# Substitutions in a helical minibinder against a Hedgehog domain protein

The starting design is an 80-residue minibinder that lays its first and fourth helices against a largely helical surface. Its target is a Hedgehog N-terminal signalling domain-containing protein from unclassified Microviridae.

Target sequence: MYTVQFKDGVPTNTLENVMRMYMYILSYIHFTIFNKYMVITSTTDGKHGRNSLHYKGLAIDIRTKDKSAMQVNQFVNFVKFHFDKTLDVVLEKDHIHVEYDPK

Starting binder sequence: MDDFFLKLLQEVAKSASKGYDPDEVIEKLQEKMEEEIEDDEETKKMVKKLLEALKGVDSVDDIAIAILEVFEEFEEEEEQ

Backbone model:
């Protein structure tokens, strides 16, 4: 069965509706590039910058440790290319950060 | 075909941002499926599966999940 997976202890019901819809889109893209289920490692939890969109339910962090650097770059570039008006995507040390911030 | 499911998920996100209820979202998806359908058997099978999966679905989240589940079914069939 296909589902979005969450790391243990990550809140699963604190995302705004628009970010949840993009979570489903990201899950689709993730599966097509990696042939693996997307694992979300942070939503509204954790320690982020003072004005972080994580605290507003408008950002997620996606696990990268199980993936090649090439495929991670493919994912980041694909999302940047197709969603440049609505999403900000940042590859960080141990995850991909995606936030809804329409321009 | 490459972006058929992506286009459907984008339609869900767009309709949800406009505040459409699930029935309105499903109506928009049906219109999108008719626009994207070509006269080929694979697309017809996908549309048939999608229409069955969307029966009785009463939340926008479950609409998106149903689309993902149908996508996964077709990916599994192609690999074997």
């Amino acid at each position: 069965m296909y589902t979005v997976q969450f790391k243990d202890g990550v809140p699963t019901n604190t995302l705004e509706n628009v970010m949840r819809m993009y979570m489903y889109i990201l899950s689709y893209i993730h599966f097509t590039i990696f042939n693996k289920y997307m694992v979300i490692t942070s939503t509204t939890d954790g320690k982020h910058g003072r004005n972080s969109l994580h605290y507003k339910g408008l950002a997620i962090d996606i696990r990268t440790k199980d993936k090649s650097a090439m495929q991670v770059n493919q994912f980041v570039n694909f999302v940047k290319f197709h969603f440049d008006k609505t999403l900000d995507v940042v590859l960080e040390k141990d995850h991909i950060h995606v936030e809804y911030d329409p321009k | 075909m490459d972006d058929f499911f992506l286009k459907l998920l984008q339609e869900v996100a767009k309709s949800a941002s406009k505040g459409y209820d699930p029935d309105e979202v499903i109506e928009k998806l049906q219109e999108k499926m008719e626009e994207e359908i070509e006269d080929d058997e694979e697309t017809k099978k996908m549309v048939k599966k999608l229409l069955e999966a969307l029966k009785g679905v009463d939340s926008v989240d479950d609409i998106a999940i149903a689309i993902l589940e149908v996508f996964e079914e077709f990916e599994e069939e192609e690999e074997q």

From binder helix 1, Phe5, Leu6 and Leu9 gather around target Tyr28, while Ala16 meets target Met21. From helix 4, Asp61, Ala64, Ile65 and Leu68 surround target Tyr24, and Asp61 also forms a salt bridge with target Arg20. Farther along, binder Phe71, Glu72 and Glu75 face the region around target Phe31 and Tyr37.

All structures and changes in binding described here are computed predictions, not measurements. Each variant is made from the running best and compared with it. Substitutions always refer to the binder.

## L6F + A13H + F71V

Leu6 lies against target Tyr28 and Phe78, Ala13 grazes target Met21 and Ile25, and Phe71 contacts target Tyr28, Phe31 and Thr32. Replacing all three gives a far poorer predicted binder, so the starting design stays.

The variant cannot be placed reliably on the target. Enlarging one neighbour of target Tyr28 while shrinking another may spoil the fit around that ring, though the histidine could also contribute.

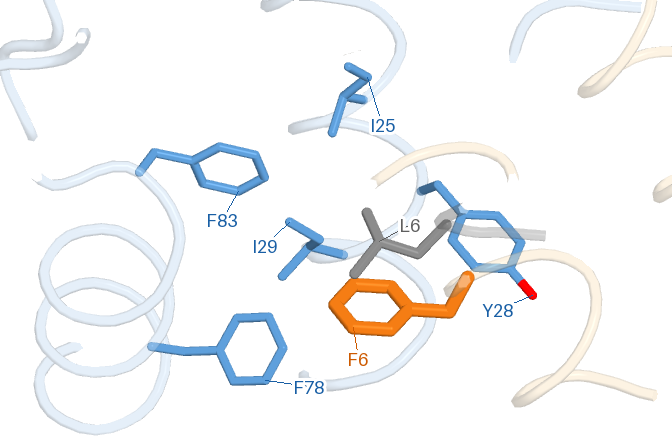
L6F near target Tyr28 and Phe78, with the old side chain in gray, the new one in orange and target residues in blue. Only one of the repeated predictions is pictured each time, with dashes for its possible hydrogen bonds; only those that persist from model to model count as bonds in the text.

## A16V + E72Y

Ala16 rests on target Met21, while Glu72 touches target Tyr2 and hydrogen-bonds to target Tyr37. This pair of substitutions yields a better predicted binder, which becomes the running best.

Val16 keeps the methionine contact with a larger nonpolar side chain. Tyr72 lies against target Thr3, Phe31 and Tyr37 and hydrogen-bonds to the Thr3 backbone, and binder Ala13 now meets target Tyr22. Tyrosine plausibly suits this aromatic patch by offering both a ring and a polar tip, but its effect cannot be separated from the valine's.

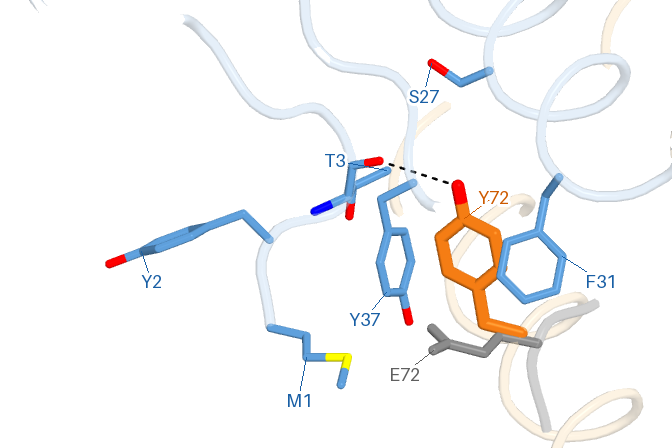
E72Y among target Tyr2, Thr3, Phe31 and Tyr37.

## A13W + K14R + E75K

Ala13 touches target Tyr22, Lys14 has no steady partner, and Glu75 leans on target Phe31. The variant is a better predicted binder, and all three substitutions are carried forward.

Trp13 spreads over target Val18, Met21, Tyr22 and Ile25. Arg14 stays free of the target, and Lys75 keeps the contact glutamate made. Elsewhere, binder Ile65 and Leu68 gain target Met1 and Ser27 respectively, while binder Gln10, Val60 and Phe71 each lose some packing. Wider nonpolar coverage could explain the gain, but so could the more positive charge.

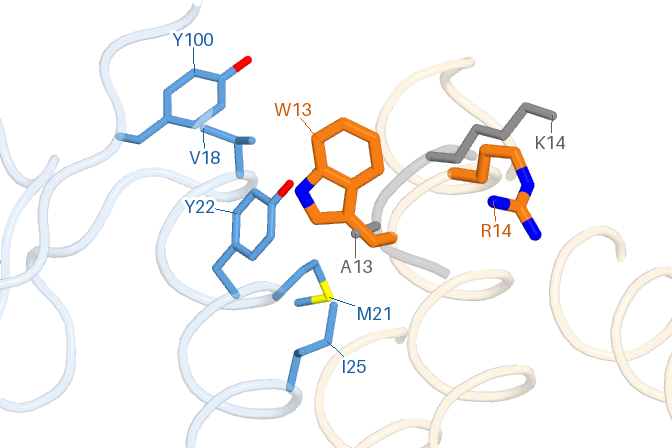
A13W and K14R, with target Val18, Met21, Tyr22 and Ile25.

## Q10N + I65F

Gln10 only brushes target Ile25 and Phe83, whereas Ile65 sits against target Met1 and Tyr24. The result is a far poorer predicted binder and is set aside.

Asn10 remains marginal. Phe65 keeps target Tyr24 and trades Met1 for Thr3, and binder Leu68 loses target Ser27. The rigid ring may disturb the seating of helix 4, although these modest changes do not explain so large a loss.

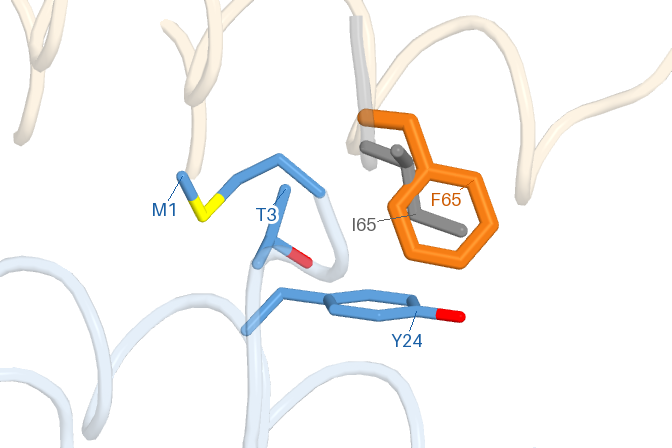
I65F beside target Met1, Thr3 and Tyr24.

## L6Y + I65F + Y72D

In the running best, Leu6 touches target Tyr28, Ile65 meets target Met1 and Tyr24, and Tyr72 spans target Thr3, Phe31 and Tyr37. With these replaced, the design is a much poorer predicted binder.

No dependable bound arrangement emerges. Aspartate is short and charged, so it probably cannot fill the tyrosine's place among aromatic rings, and the two bulkier replacements may add to the problem.

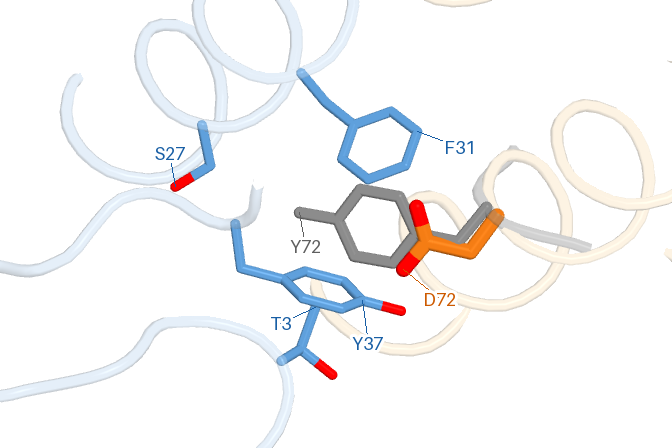
Y72D laid onto the earlier design's pose, near target Thr3, Phe31 and Tyr37.

## W13A + V60D + D62G

Trp13 covers target Val18, Met21, Tyr22 and Ile25. Val60 scarcely reaches target Met21, and Asp62 has no lasting contact. The combination is a better predicted binder and takes over as the running best.

Ala13 retains only target Tyr22, but Asp60 hydrogen-bonds to target Asn17 and lies against Met21. Binder Leu6 regains target Phe78, and binder Phe71 regains target Thr32. Gly62 makes no steady contact. The new hydrogen bond and recovered packing may outweigh the lost coverage. The tryptophan, for all its contacts, appears dispensable in this setting.

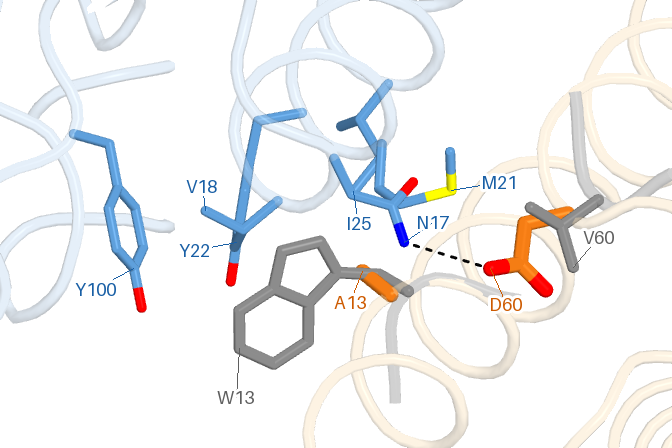
W13A and V60D, with target Asn17, Val18, Met21, Tyr22 and Ile25.

## Q10N + I65F on the new background

This pair now enters a design in which Gln10 still skims target Ile25 and Phe83, and Ile65 touches only target Tyr24. It makes a poorer predicted binder, by a smaller margin than before.

Asn10 settles against target Phe83, and Phe65 stays on target Tyr24. The contacts offer no clear reason for the loss, but the comparison shows that the cost of the same substitutions can depend on the surrounding sequence.

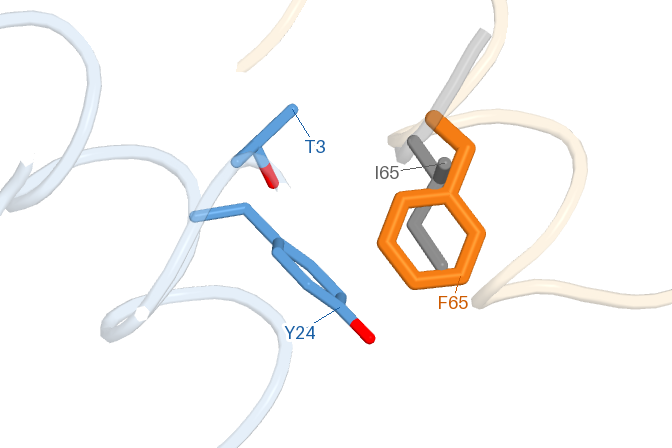
I65F next to target Thr3 and Tyr24.

## E11F + I65F

Glu11 has no steady target partner, and Ile65 rests on target Tyr24. With phenylalanine at both positions, the variant is a poorer predicted binder.

Phe11 finds no partner either. Phe65 adds target Thr3, and binder Tyr72 gains a hydrogen bond to target Ser27, so extra contacts need not mean improvement. An unused nonpolar ring at position 11 or an awkward fit at 65 could be responsible.

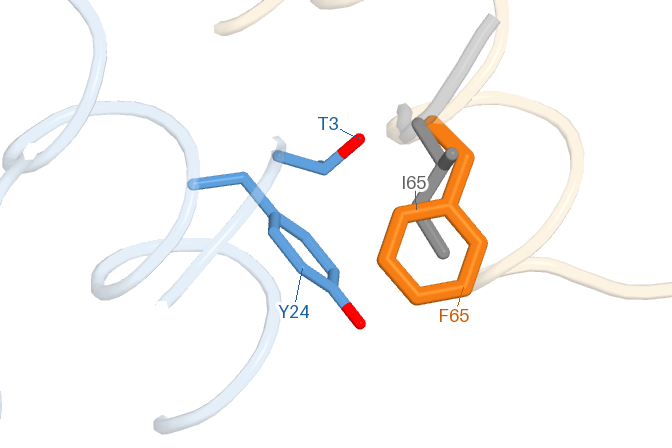
I65F with target Thr3 and Tyr24.

## L6Y + Q10N + M46P

Leu6 contacts target Tyr28 and Phe78, Gln10 lightly touches target Ile25 and Phe83, and Met46, in helix 3, has no steady target contact. This variant is a far poorer predicted binder.

Its position on the target is uncertain. Proline lacks the backbone amide hydrogen that a helix uses, so Pro46 may damage the fold that supports the interface. The helix 1 substitutions may also matter.

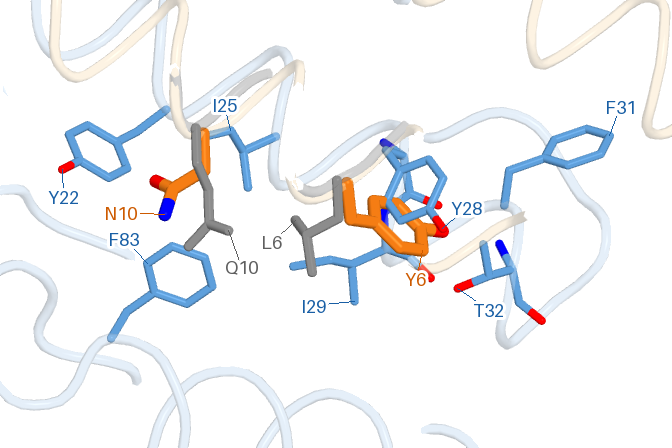
L6Y and Q10N laid onto the earlier design's pose, near target Ile25, Tyr28 and Phe83.

## L6Y + S17G + Y72D

Leu6 sits against target Tyr28 and Phe78, and Ser17 grazes target Val18. Tyr72 hydrogen-bonds to the target's Thr3 backbone and touches its Phe31 and Tyr37. A much poorer predicted binder results.

The binder shifts. Tyr6 meets target Ile29, Phe78 and His82, Asp72 merely brushes target Tyr28, and Gly17 remains peripheral. Binder Asp2, Phe5 and Leu9 all let go of target Tyr28. Removing the ring at 72 while enlarging residue 6 may draw helix 1 out of its seat.

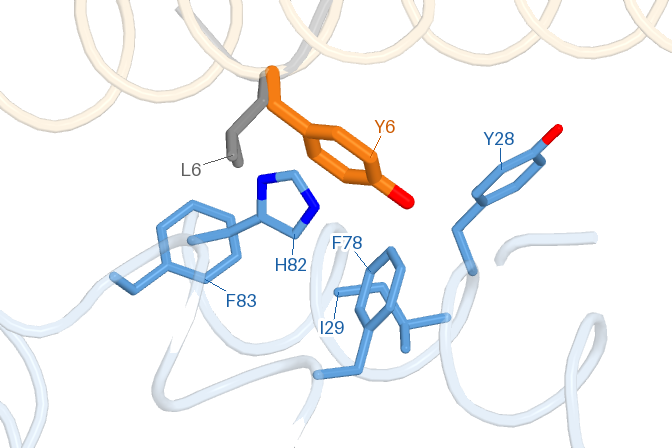
L6Y with the old binder laid onto the new pose, near target Tyr28, Ile29, Phe78 and His82.

## L6Y + I65F

Aromatic rings replace Leu6, which touches target Tyr28 and Phe78, and Ile65, which touches target Tyr24. The design is a poorer predicted binder than the running best.

Tyr6 keeps both partners and adds target Ile25, Ile29 and Phe83, while Phe65 adds target Thr3. Binder Tyr72 gains a hydrogen bond to target Ser27, but binder Phe71 loses target Thr32. Tyrosine can thus be accommodated at position 6, though the smaller aliphatic pair seems to fit better.

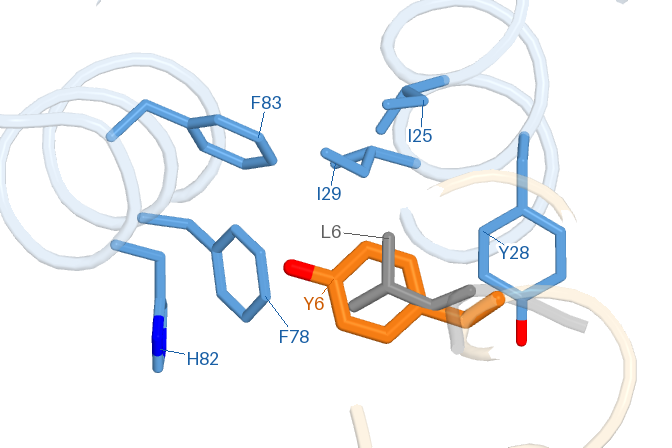
L6Y among target Ile25, Tyr28, Ile29, Phe78 and Phe83.

## A64V + I65F + E79A

Ala64 and Ile65 both lie on target Tyr24, and Glu79 just reaches target Asn35. Changing them produces a far poorer predicted binder.

Val64 and Phe65 still touch that tyrosine, and Ala79 has no steady partner. Along helix 4, however, Leu68 loses target Tyr24, Phe71 loses target Phe31, and Tyr72 loses target Tyr37. The added bulk may act as a wedge that lifts the rest of the helix.

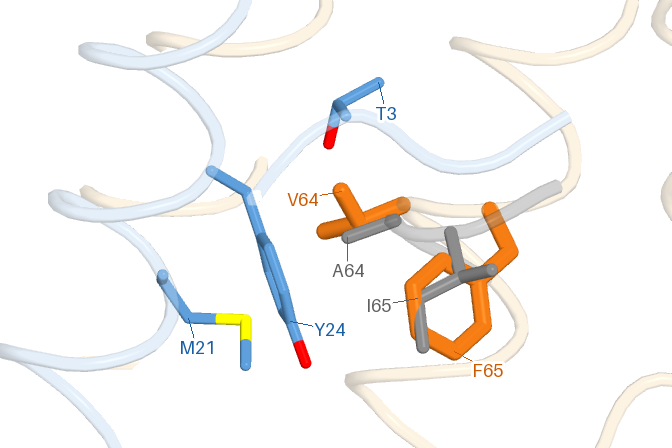
I65F and A64V beside target Thr3, Met21 and Tyr24.

## D3K + A64R + Y72I

Binder Asp3 skims target Tyr28, Ala64 sits on target Tyr24, and Tyr72 engages target Thr3, Phe31 and Tyr37. The variant is a much poorer predicted binder.

There is no trustworthy placement to inspect. Arginine is probably too large for the alanine's space, and an isoleucine side chain cannot supply the tyrosine's hydrogen bond. The part played by the charge reversal is unknown.

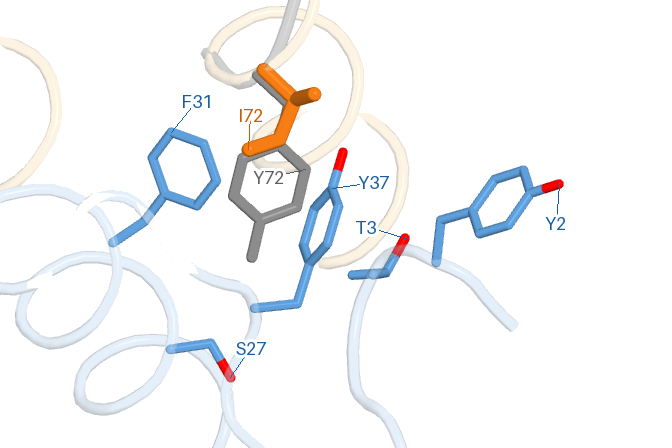
Y72I laid onto the earlier design's pose, near target Thr3, Phe31 and Tyr37.

## L6I + S17A + E69P

Leu6 meets target Tyr28 and Phe78, Ser17 brushes target Val18, and Glu69 hydrogen-bonds to target Thr3. Together the substitutions make a far poorer predicted binder.

The bound arrangement is unresolved. Pro69 is the likeliest cause, since it removes a hydrogen-bonding side chain and may kink helix 4 within the interface. The two milder substitutions cannot be cleared, however.

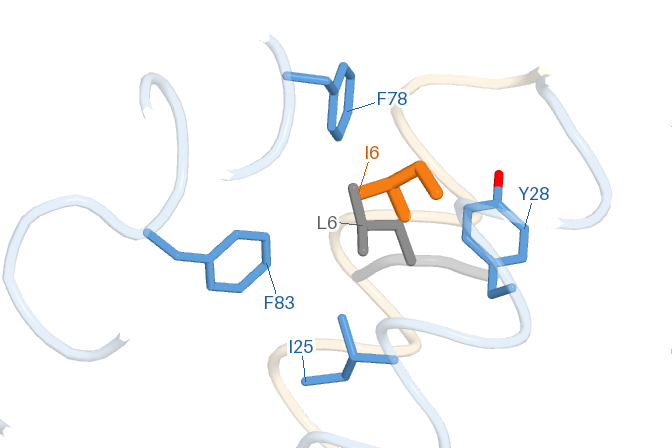
L6I laid onto the earlier design's pose, near target Ile25, Tyr28, Phe78 and Phe83.

## Q10N + A64V

Gln10 makes glancing contact with target Ile25 and Phe83, and Ala64 presents its methyl group to target Tyr24. The variant proves a far poorer predicted binder.

Asn10 lies against target Phe83, and Val64 keeps target Tyr24. Once more Phe71 loses target Phe31 and Tyr72 loses target Tyr37, while Leu68 loses target Thr3. The recurrence of this pattern without I65F supports the inference that branched valine at 64 props helix 4 away from the surface.

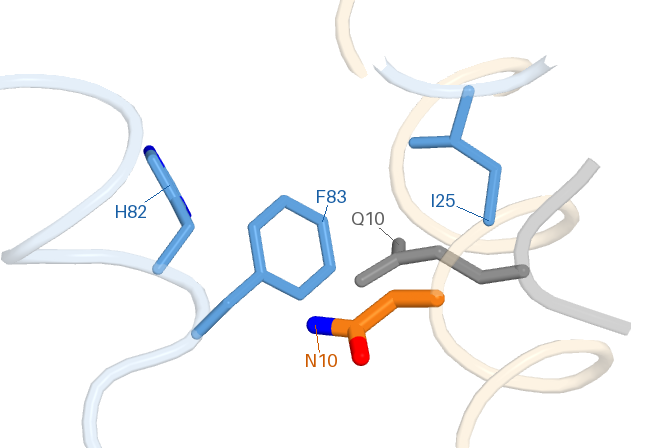
Q10N near target Ile25, His82 and Phe83.

## Q10N + F71V + Y72L

Gln10 lies at the fringe of target Ile25 and Phe83. Phe71 covers target Tyr28, Phe31 and Thr32, and Tyr72 covers target Thr3, Phe31 and Tyr37. Their replacement leaves a much poorer predicted binder.

The variant finds no reliable seat. Both rings that flank target Phe31 are gone, and the smaller aliphatic side chains probably cannot cover the same surface.

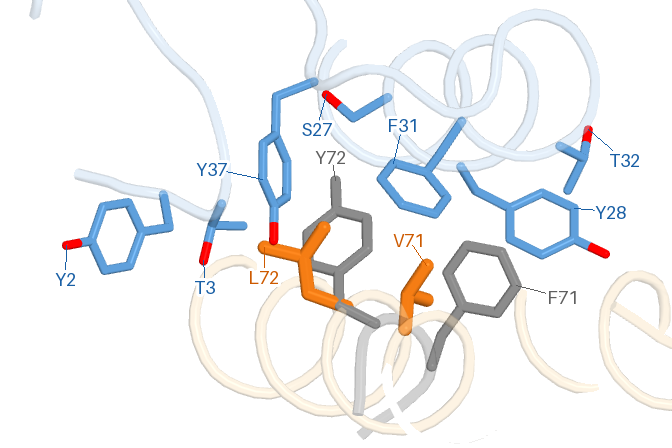
Y72L and F71V laid onto the earlier design's pose, near target Thr3, Tyr28, Phe31 and Tyr37.

## A13G + F71H + E79A

Ala13 touches target Tyr22, Phe71 contacts target Tyr28, Phe31 and Thr32, and Glu79 grazes target Asn35. This is a far poorer predicted binder, and the running best is unchanged.

The binder moves. His71 hydrogen-bonds to target Tyr28 but gives up Phe31 and Thr32, while Gly13 makes only faint contacts and Ala79 no steady ones. Binder Asp2, Phe5 and Leu6 lose target Tyr28 as helix 1 picks up target His82. A smaller, polar ring probably suits position 71 less well, and glycine may loosen helix 1.

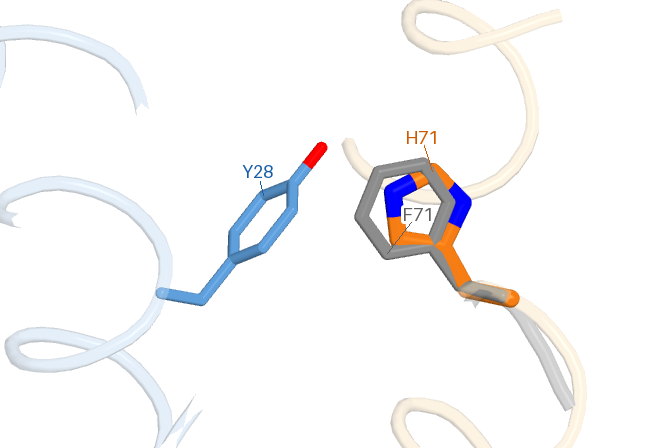
F71H beside target Tyr28, with the old binder laid onto the new pose.

## K14R + A16V + V60D + D62G + E72Y + E75K

The overall best is the design reached with W13A + V60D + D62G. It carries six substitutions, with position 13 back at alanine. It is a far better predicted binder than the starting design, and its interface is modelled with confidence.

Final binder sequence: MDDFFLKLLQEVARSVSKGYDPDEVIEKLQEKMEEEIEDDEETKKMVKKLLEALKGVDSDDGIAIAILEVFYEFKEEEEQ

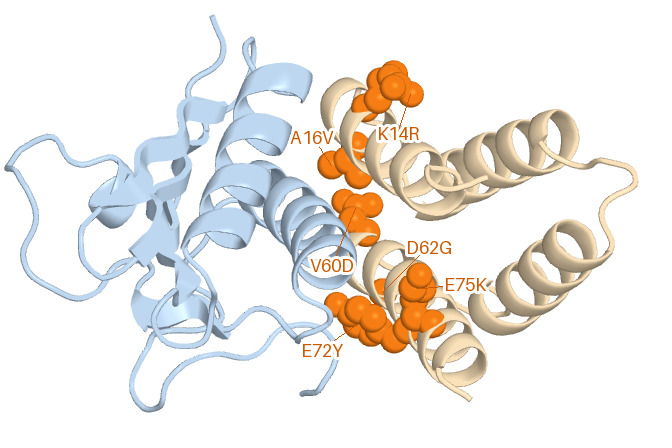
The whole final complex, with the target in pale blue, the binder in pale orange and side chains that differ from the start as orange spheres.

## What the target wants from a binder

The predictions favor close nonpolar packing around two target tyrosines. Binder Phe5, Leu6, Leu9, Leu68 and Phe71 enclose target Tyr28. A small Ala64 and aliphatic Ile65 and Leu68 lie on target Tyr24, while binder Asp61 hydrogen-bonds to it and pairs with target Arg20.

Near target Phe31, they favor phenylalanine at binder position 71 and tyrosine at 72, which also hydrogen-bonds to the target's Thr3 backbone. At the other end, they favor a compact nonpolar Val16 on target Met21 and a polar Asp60 reaching target Asn17. These preferences come from grouped substitutions, so individual contributions remain inferred.

The predictions disfavor variants with extra bulk at binder position 64, aromatic rings at 6 or 65, smaller side chains at 71 or 72, or proline within a helix. Overall, they reward keeping both helices seated more than they reward simply adding contacts.